Designing a nanobody against Bind_0255

The target is the nucleoid-associated protein Bind_0255 from Beijerinckia indica subsp. indica.

Target sequence: MKDMMGLLKQAQAMQAKVQDMQAALEQITVEGHAGGGLVKITLTVKGQIRSVSIDPSLLKPEEKEIVEDLVALAYENARHQAEQIMEEKMREVTGGMQLPF

Starting nanobody, numbered sequentially rather than by an antibody scheme: DVQLVESGGGLVQAGGSLRLSCAASGFTFSSHPMYWGRQAPGKGREWVSGIKPDGSSTYYASSVKGRFTISRDNAKNTLYLQMNNLKPEDTALYYCATPLRRVRGSGFRFFYWGQGTQVTVSS

Folding the sequences together gives this model.
């Protein structure tokens, strides 16, 4: 009886910590850059786009391929930062234990 | 096999100059844009400069504009970065890169990066 009640309380506490972490993650953003700031992309840690900034000097038809490359590079930069933050936050909640997802 | 091999790095005093080269093989160099990037210790990779396939346009990060010049020689499959008025903040591993399309992946693209060449600027 006491062992079962203790396990239930531990599971509920962990569940509450995970829910708190998920809510906090919705407020954390990262900024990816390419072209020395000519393209910037802001993502939430969960991957939602919050802003895209492209310098007007790139807004010409002949710049199409470089804009596409810089957007891809800025996104990869932002996504890498978001992954690092997610990893750090999961470590804080799980005490270093890796989750299956 | 795609290869990008950087060279020309070294130790130089502040105010000095270096010229980096990137020898490319395994793809049609003249049909691809080329980029330089750099990574200082403990920092993420920073985009430095870019050049169109035919060399008609060049692009620079604000931190290097006016000091660095990108160029290419399509006959030699070689990309260059002339770096003048070097500062300690320019200390980094310098990489060249290009976007490549995968034939099997139709529409799929990824960036291939070279191994890099070290540039160290002493004060």
């Amino acid at each position: 009886m006491k062992d079962m009640m203790g396990l239930l309380k531990q599971a509920q506490a962990m569940q509450a910590k995970v829910q708190d972490m998920q809510a906090a993650l919705e407020q954390i953003t990262v900024e990816g850059h390419a072209g020395g700031g000519l393209v910037k992309i802001t993502l939430t840690v969960k991957g939602q786009i919050r802003s895209v900034s492209i310098d007007p000097s790139l807004l010409k038809p002949e710049e199409k391929e470089i804009v596409e490359d810089l957007v891809a590079l800025a996104y990869e930069n932002a996504r890498h930062q978001a992954e690092q933050i997610m990893e750090e936050k999961m470590r804080e909640v799980t005490g270093g234990m890796q989750l299956p997802f | 096999d795609v290869q990008l091999v950087e060279s020309g790095g070294g130790l130089v005093q502040a105010g000095g100059s270096l010229r980096l080269s990137c020898a490319a093989s395994g793809f049609t160099f003249s049909s691809h844009p080329m980029y330089w990037g750099r990574q200082a210790p403990g920092k993420g990779r920073e985009w430095v400069s870019g050049i169109k396939p035919d060399g008609s346009s060049t692009y620079y990060a604000s931190s290097v504009k006016g000091r660095f010049t990108i160029s290419r020689d399509n006959a030699k499959n070689t990309l260059y970065l002339q770096m003048n008025n070097l500062k300690p903040e320019d200390t980094a591993l310098y990489y060249c890169a290009t976007p490549l399309r995968r034939v099997r992946g139709s529409g799929f693209r990824f960036f291939y990066w070279g191994q890099g060449t070290q540039v160290t600027v002493s004060s």

All structures and binding outcomes here are computed predictions, and none has been measured.

Q: Trial 1 makes the binder replacements Tyr35Phe in CDR1 and Phe111Val in CDR3. Tyr35 touches target Ile66 and hydrogen-bonds to Asp69, while Phe111 lies against Asp69, Ala72 and Leu73 on the same target helix. What happens?

A: The pair is expected to hurt, so the starting nanobody remains the working design. No reliable pose emerges. Losing the hydroxyl that bonds to target Asp69 could be responsible, as could the smaller side chain at 111.

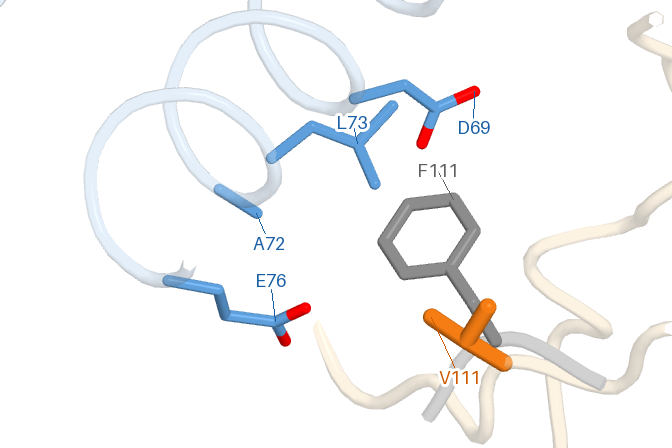
Phe111Val overlaid on the earlier pose near target Asp69, Ala72 and Leu73, with the old side chain gray, the new one orange and target residues blue. Here and below, any dashes link polar atoms that lie close in one sampled model; the text goes by what most predictions agree on, which may be fewer bonds.

Q: Trial 2 tries Pro33Tyr in CDR1 and Pro99Val in CDR3. Pro33 only grazes target Asp69, and Pro99 rests on it. What follows?

A: Little change is expected, and neither replacement is kept. Tyr33 meets target Glu65 and Ile66, and Val99 reaches target Asp69 and Leu73. However, binder Lys52 loses its bonds to target Glu62 and Glu63, which may cancel the added packing.

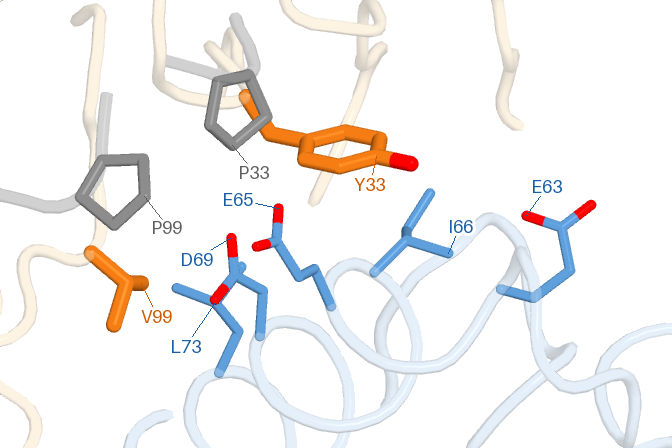
Pro33Tyr and Pro99Val with target Glu65, Ile66, Asp69 and Leu73.

Q: Trial 3 combines Tyr35Phe with Phe111Tyr. Tyr35 hydrogen-bonds to target Asp69, and Phe111 covers target Asp69, Ala72 and Leu73. How does this fare?

A: It is expected to hurt and is dropped. The pose is uncertain, but the replacement shared with trial 1 suggests that the Tyr35 hydroxyl matters.

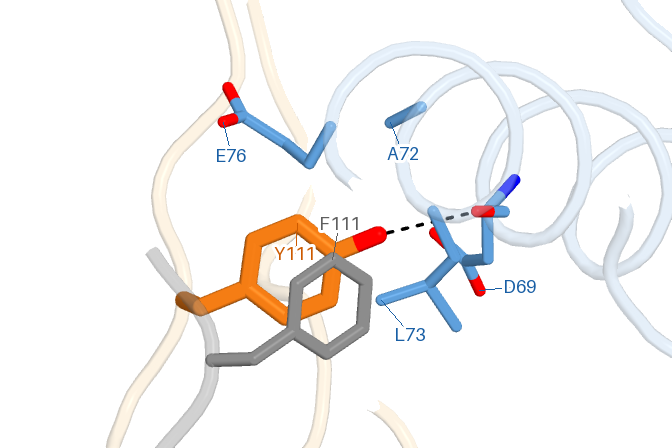
Phe111Tyr beside target Asp69, Ala72, Leu73 and Glu76.

Q: Trial 4 makes Ser57Trp in CDR2 and Phe111Ile. Ser57 has no lasting contact, while Phe111 sits on target Asp69, Ala72 and Leu73. What is the effect?

A: This is expected to help, and both replacements enter the working design. Trp57 reaches target Ile66, and Ile111 touches target Leu73 and Glu76. In the binder's framework, Arg45 gains a salt bridge to target Glu76, though Trp47 loses some packing. Covering nonpolar Ile66 with a large ring plausibly contributes, but neither replacement is tested alone.

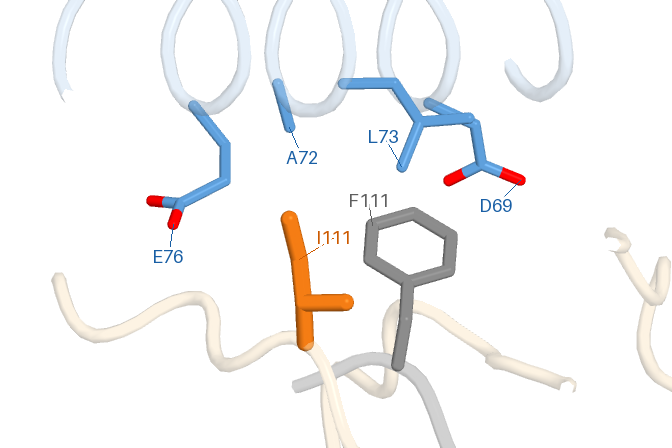
Phe111Ile beside target Asp69, Ala72, Leu73 and Glu76.

Q: Trial 5 pairs Tyr35Lys with Lys52Gly in CDR2. Tyr35 now rests on target Leu73, and Lys52 forms a salt bridge with target Glu63. What results?

A: The pair is expected to hurt greatly and is discarded. The complex cannot be modelled reliably. Glycine cannot keep the salt bridge, and lysine probably suits the surface of a leucine poorly.

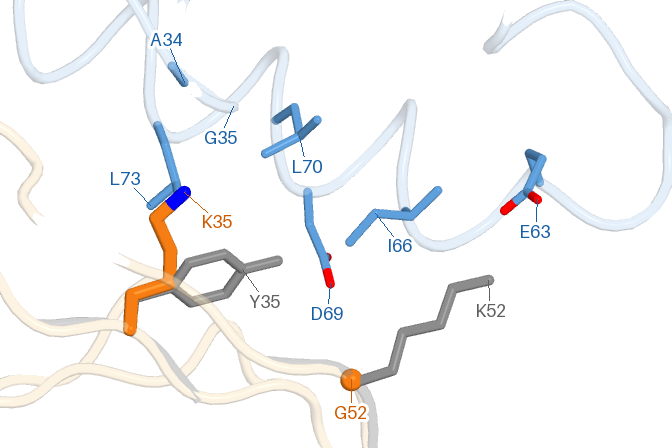
Tyr35Lys and Lys52Gly overlaid on the earlier pose near target Glu63, Asp69 and Leu73.

Q: Trial 6 tests Lys52Ala and Trp57Phe. Lys52 pairs with target Glu63, and Trp57 covers target Ile66. What happens?

A: These are expected to hurt badly, so the working design stands. There is no dependable pose, but the lost charge and the smaller ring are both plausible causes.

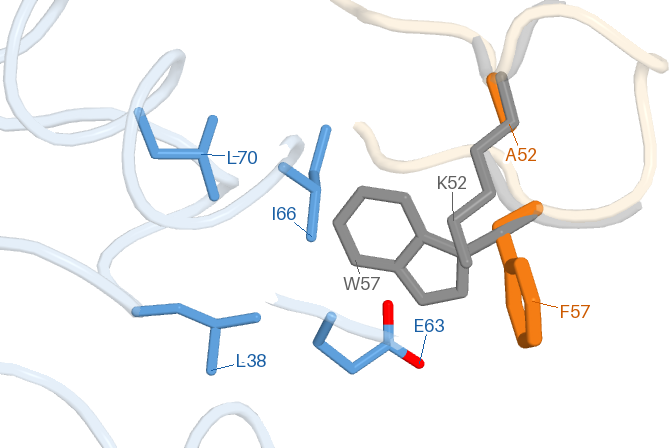
Lys52Ala and Trp57Phe overlaid on the earlier pose near target Leu38, Glu63 and Ile66.

Q: Trial 7 makes Tyr59Ser in CDR2 and Pro99Tyr. Tyr59 lies over the target's loop residues Gly35 and Gly36 and its helix residue Leu70, while Pro99 touches target Asp69. What follows?

A: The change is expected to hurt severely and is not kept. Its placement is unresolved. Serine may leave the loop uncovered, and tyrosine may be too bulky at 99.

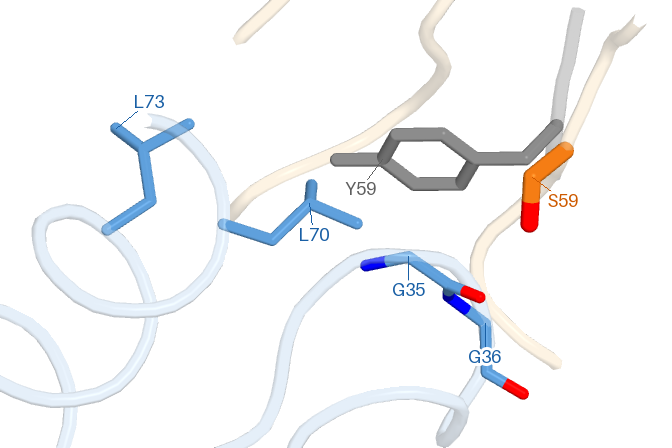
Tyr59Ser with target Gly35, Gly36 and Leu70.

Q: Trial 8 tries Pro99Val and Arg104Gly, both in CDR3. Pro99 rests on target Asp69, and Arg104 has no persistent partner. How does this fare?

A: It is expected to help greatly and becomes the working design. Val99 still touches target Asp69, Gly104 makes no stable contact, and binder Pro33 and Tyr35 gain packing against target Ile66. These modest gains hardly explain so large an effect. CDR3 may settle differently, and since Pro99Val also appears in the neutral trial 2, it cannot take sole credit.

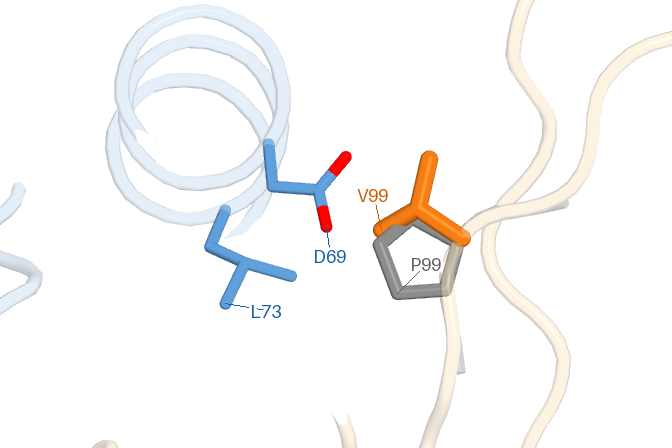
Pro99Val beside target Asp69 and Leu73.

Q: Trial 9 makes Trp57Ser and Ile111Phe, restoring two starting residues. Trp57 touches target Leu38 and Ile66, and Ile111 touches target Leu73 and Glu76. What results?

A: The reversal is expected to hurt greatly and is dropped. Although no trustworthy pose emerges, this agrees with trial 4 and suggests that the pair's nonpolar packing matters.

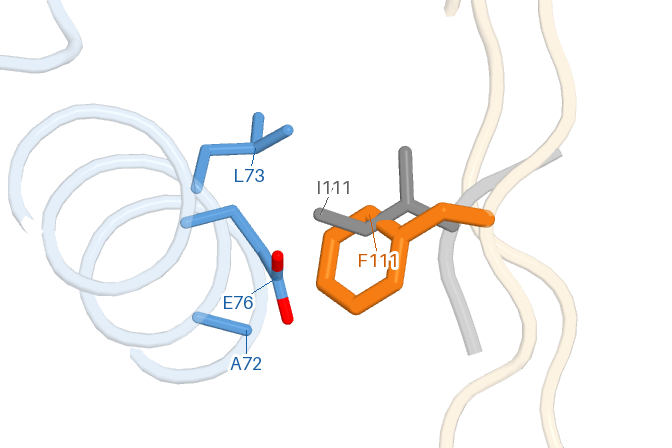
Ile111Phe with target Ala72, Leu73 and Glu76.

Q: Trial 10 combines Pro33Ser with Arg109Leu in CDR3. Pro33 contacts target Glu65 and Ile66, and Arg109 forms salt bridges with target Glu68 and Asp69. What is the effect?

A: The pair is expected to help and joins the working design. Ser33 only brushes the target, while Leu109 and binder Ile111 both meet target Ala72. Binder Arg101 gains a hydrogen bond to the backbone of target Glu65 and, in this design, pairs with target Glu68 and Asp69. One arginine may satisfy this acidic patch, freeing position 109 for nonpolar packing.

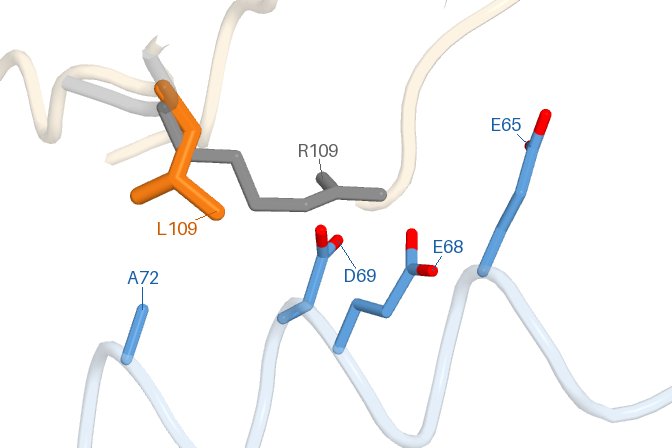
Arg109Leu near target Glu65, Glu68, Asp69 and Ala72.

Q: Trial 11 tests Tyr35Asn and Leu109Met. Tyr35 spans target Ile66, Asp69 and Leu73, hydrogen-bonding to the aspartate, and Leu109 touches target Ala72. What happens?

A: This is expected to hurt badly, and neither is retained. Asn35 keeps only target Leu73, and Met109 moves to target Glu68. Asparagine is probably too short to do tyrosine's combined job of packing and bonding.

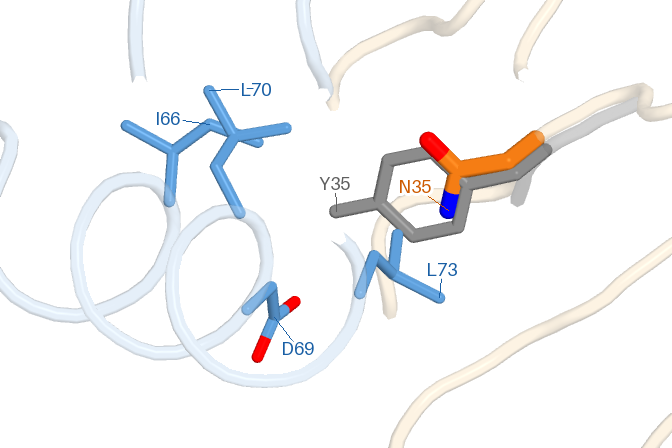
Tyr35Asn with target Ile66, Asp69 and Leu73.

Q: Trial 12 makes Val99Arg and Arg101Lys in CDR3. Val99 touches target Asp69, while Arg101 bonds to the target's Glu65 backbone and pairs with its Glu68 and Asp69. What follows?

A: These are expected to hurt, leaving the working design unchanged. Arg99 gains a salt bridge to target Asp69 and a hydrogen bond to the Glu68 backbone, but Lys101 holds no contact and binder Leu109 leaves target Ala72. The position and shape of the positive group apparently matter.

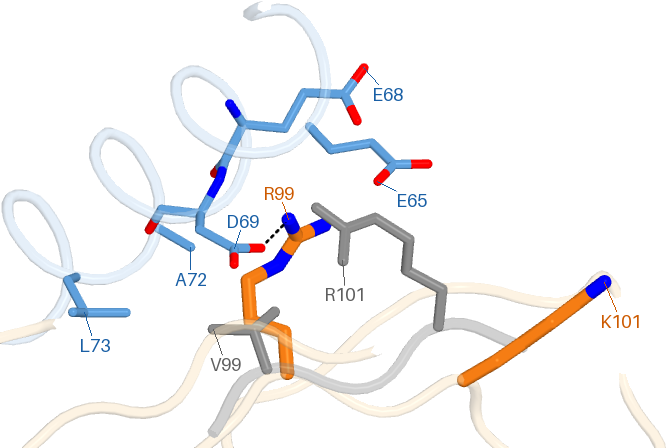
Val99Arg and Arg101Lys near target Glu65, Glu68, Asp69 and Ala72.

Q: Trial 13 pairs Tyr35Thr with Lys52Tyr. Tyr35 contacts target Ile66, Asp69 and Leu73, and Lys52 pairs with target Glu63 while touching Ile66. What results?

A: The pair is expected to hurt severely and is set aside. The binder shifts, Thr35 keeps only target Leu73, and Tyr52 offers target Glu63 a hydrogen bond in place of a salt bridge. Both losses could loosen the fit.

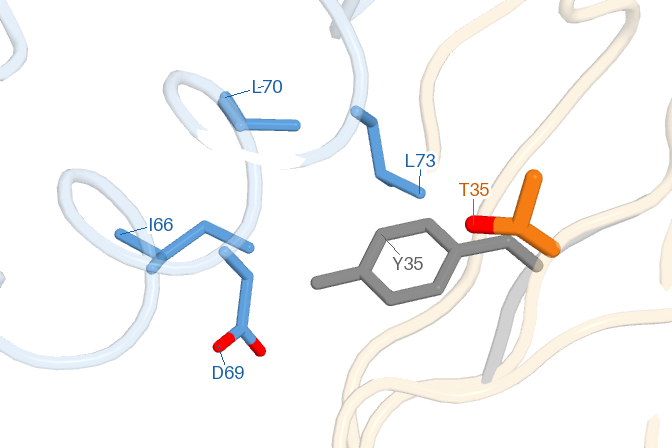
Tyr35Thr beside target Ile66, Asp69 and Leu73.

Q: Trial 14 tries Tyr35Glu and Arg101Tyr. Tyr35 hydrogen-bonds to target Asp69, and Arg101 pairs with target Glu68 and Asp69. How does this fare?

A: It is expected to hurt greatly and is discarded. No clear pose is found. Adding a negative charge and removing a positive one beside an acidic helix probably causes repulsion.

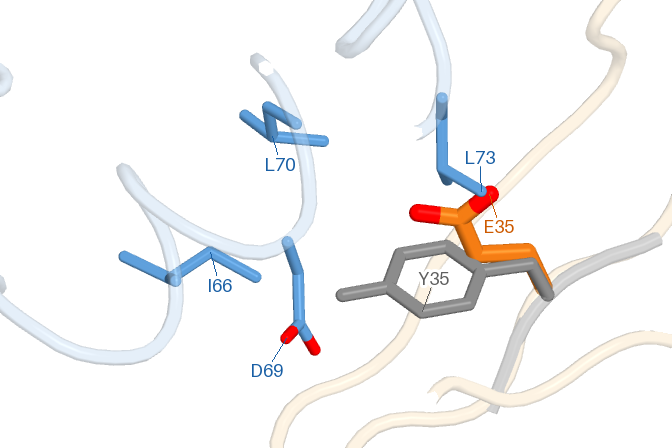
Tyr35Glu overlaid on the earlier pose near target Ile66, Asp69 and Leu73.

Q: Trial 15 makes Tyr35His and Arg101Asn. Tyr35 lies across target Ile66, Asp69 and Leu73, and Arg101 engages target Glu65, Glu68 and Asp69. What is the effect?

A: Together they are expected to hurt badly and are not kept. His35 preserves the bond to target Asp69 and the contact with Leu73 but misses Ile66. Asn101 disengages, and binder Arg45 loses target Glu76. The surviving hydrogen bond seems unable to make up for the missing salt bridges and packing.

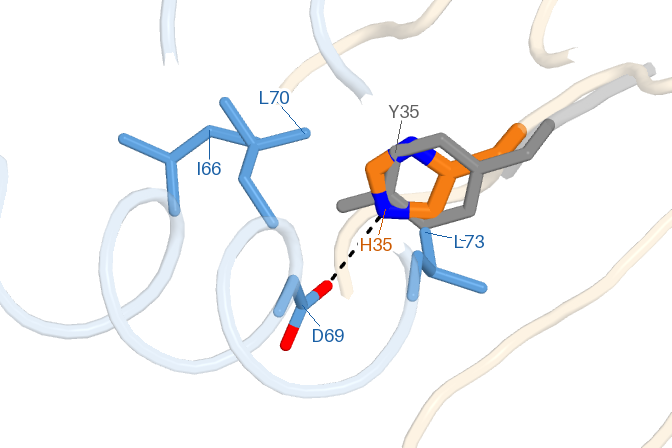
Tyr35His with target Ile66, Asp69 and Leu73.

Q: Trial 16 combines Trp57Leu with Arg101Tyr. Trp57 covers target Leu38 and Ile66, and Arg101 pairs with target Glu68 and Asp69. What happens?

A: This is expected to hurt greatly, so the working design stays. Leu57 merely grazes target Glu63, and Tyr101 skims target Glu68. Leucine presumably lacks the reach needed here, and tyrosine the charge.

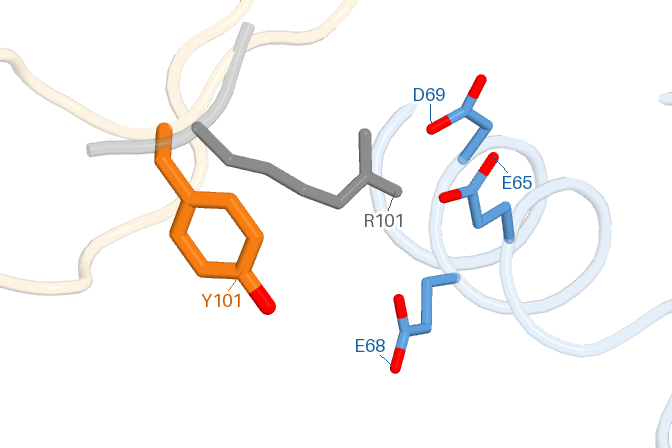
Arg101Tyr near target Glu65, Glu68 and Asp69.

Q: Trial 17 tests Tyr59Asn and Arg101Asp. Tyr59 rests on target Gly35, Gly36 and Leu70, and Arg101 engages target Glu65, Glu68 and Asp69. What follows?

A: The pair is expected to hurt severely and is dropped. Asn59 scarcely reaches the target loop, Asp101 finds no stable partner, and binder Trp57 loses target Leu38. Lost ring packing and repulsion between acids are the likely reasons.

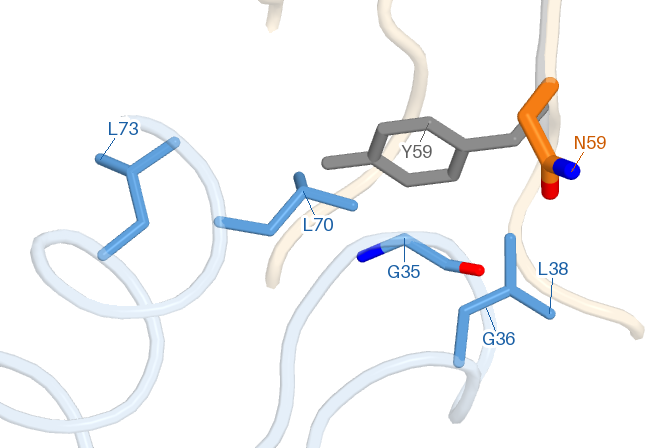
Tyr59Asn with target Gly35, Gly36, Leu38 and Leu70.

The best design overall comes from trial 10 and carries Pro33Ser, Ser57Trp, Pro99Val, Arg104Gly, Arg109Leu and Phe111Ile. Together these are expected to help greatly relative to the start, and the interface is modelled with confidence.

Final sequence: DVQLVESGGGLVQAGGSLRLSCAASGFTFSSHSMYWGRQAPGKGREWVSGIKPDGSWTYYASSVKGRFTISRDNAKNTLYLQMNNLKPEDTALYYCATVLRRVGGSGFLFIYWGQGTQVTVSS

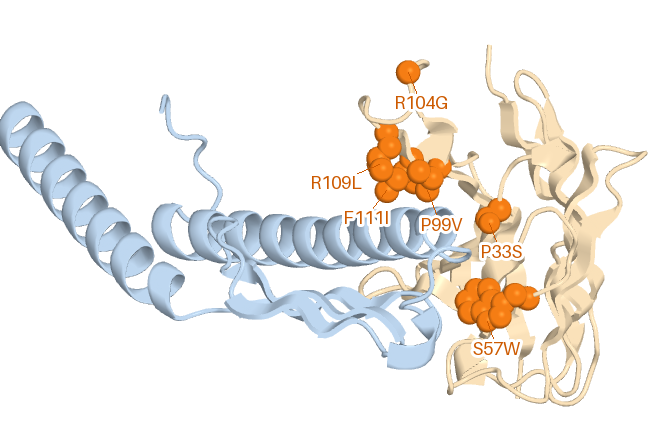
The final complex, with the target pale blue, the binder pale orange and side chains that differ from the start as orange spheres.

The predictions favor a binder that matches both the acidic and the nonpolar parts of the target helix. For the acids on and beside it, they favor binder Tyr35 hydrogen-bonding to target Asp69 while packing against Ile66 and Leu73, with salt bridges from binder Arg101 to target Glu68 and Asp69, Lys52 to target Glu63, and Arg45 to target Glu76.

For packing, they favor large aromatics in CDR2, with Trp57 on target Leu38 and Ile66 and Tyr59 on the target's glycine loop and Leu70. Aliphatic side chains suit binder positions 99, 109 and 111, along the target helix from Asp69 to Glu76, with support from framework Trp47 and Trp113.

They disfavor replacing Tyr35 or Arg101, removing the charge at 52, shrinking the rings at 57 and 59, and placing acids opposite target Asp69. Because every trial changes two residues, each preference for a single position remains an inference.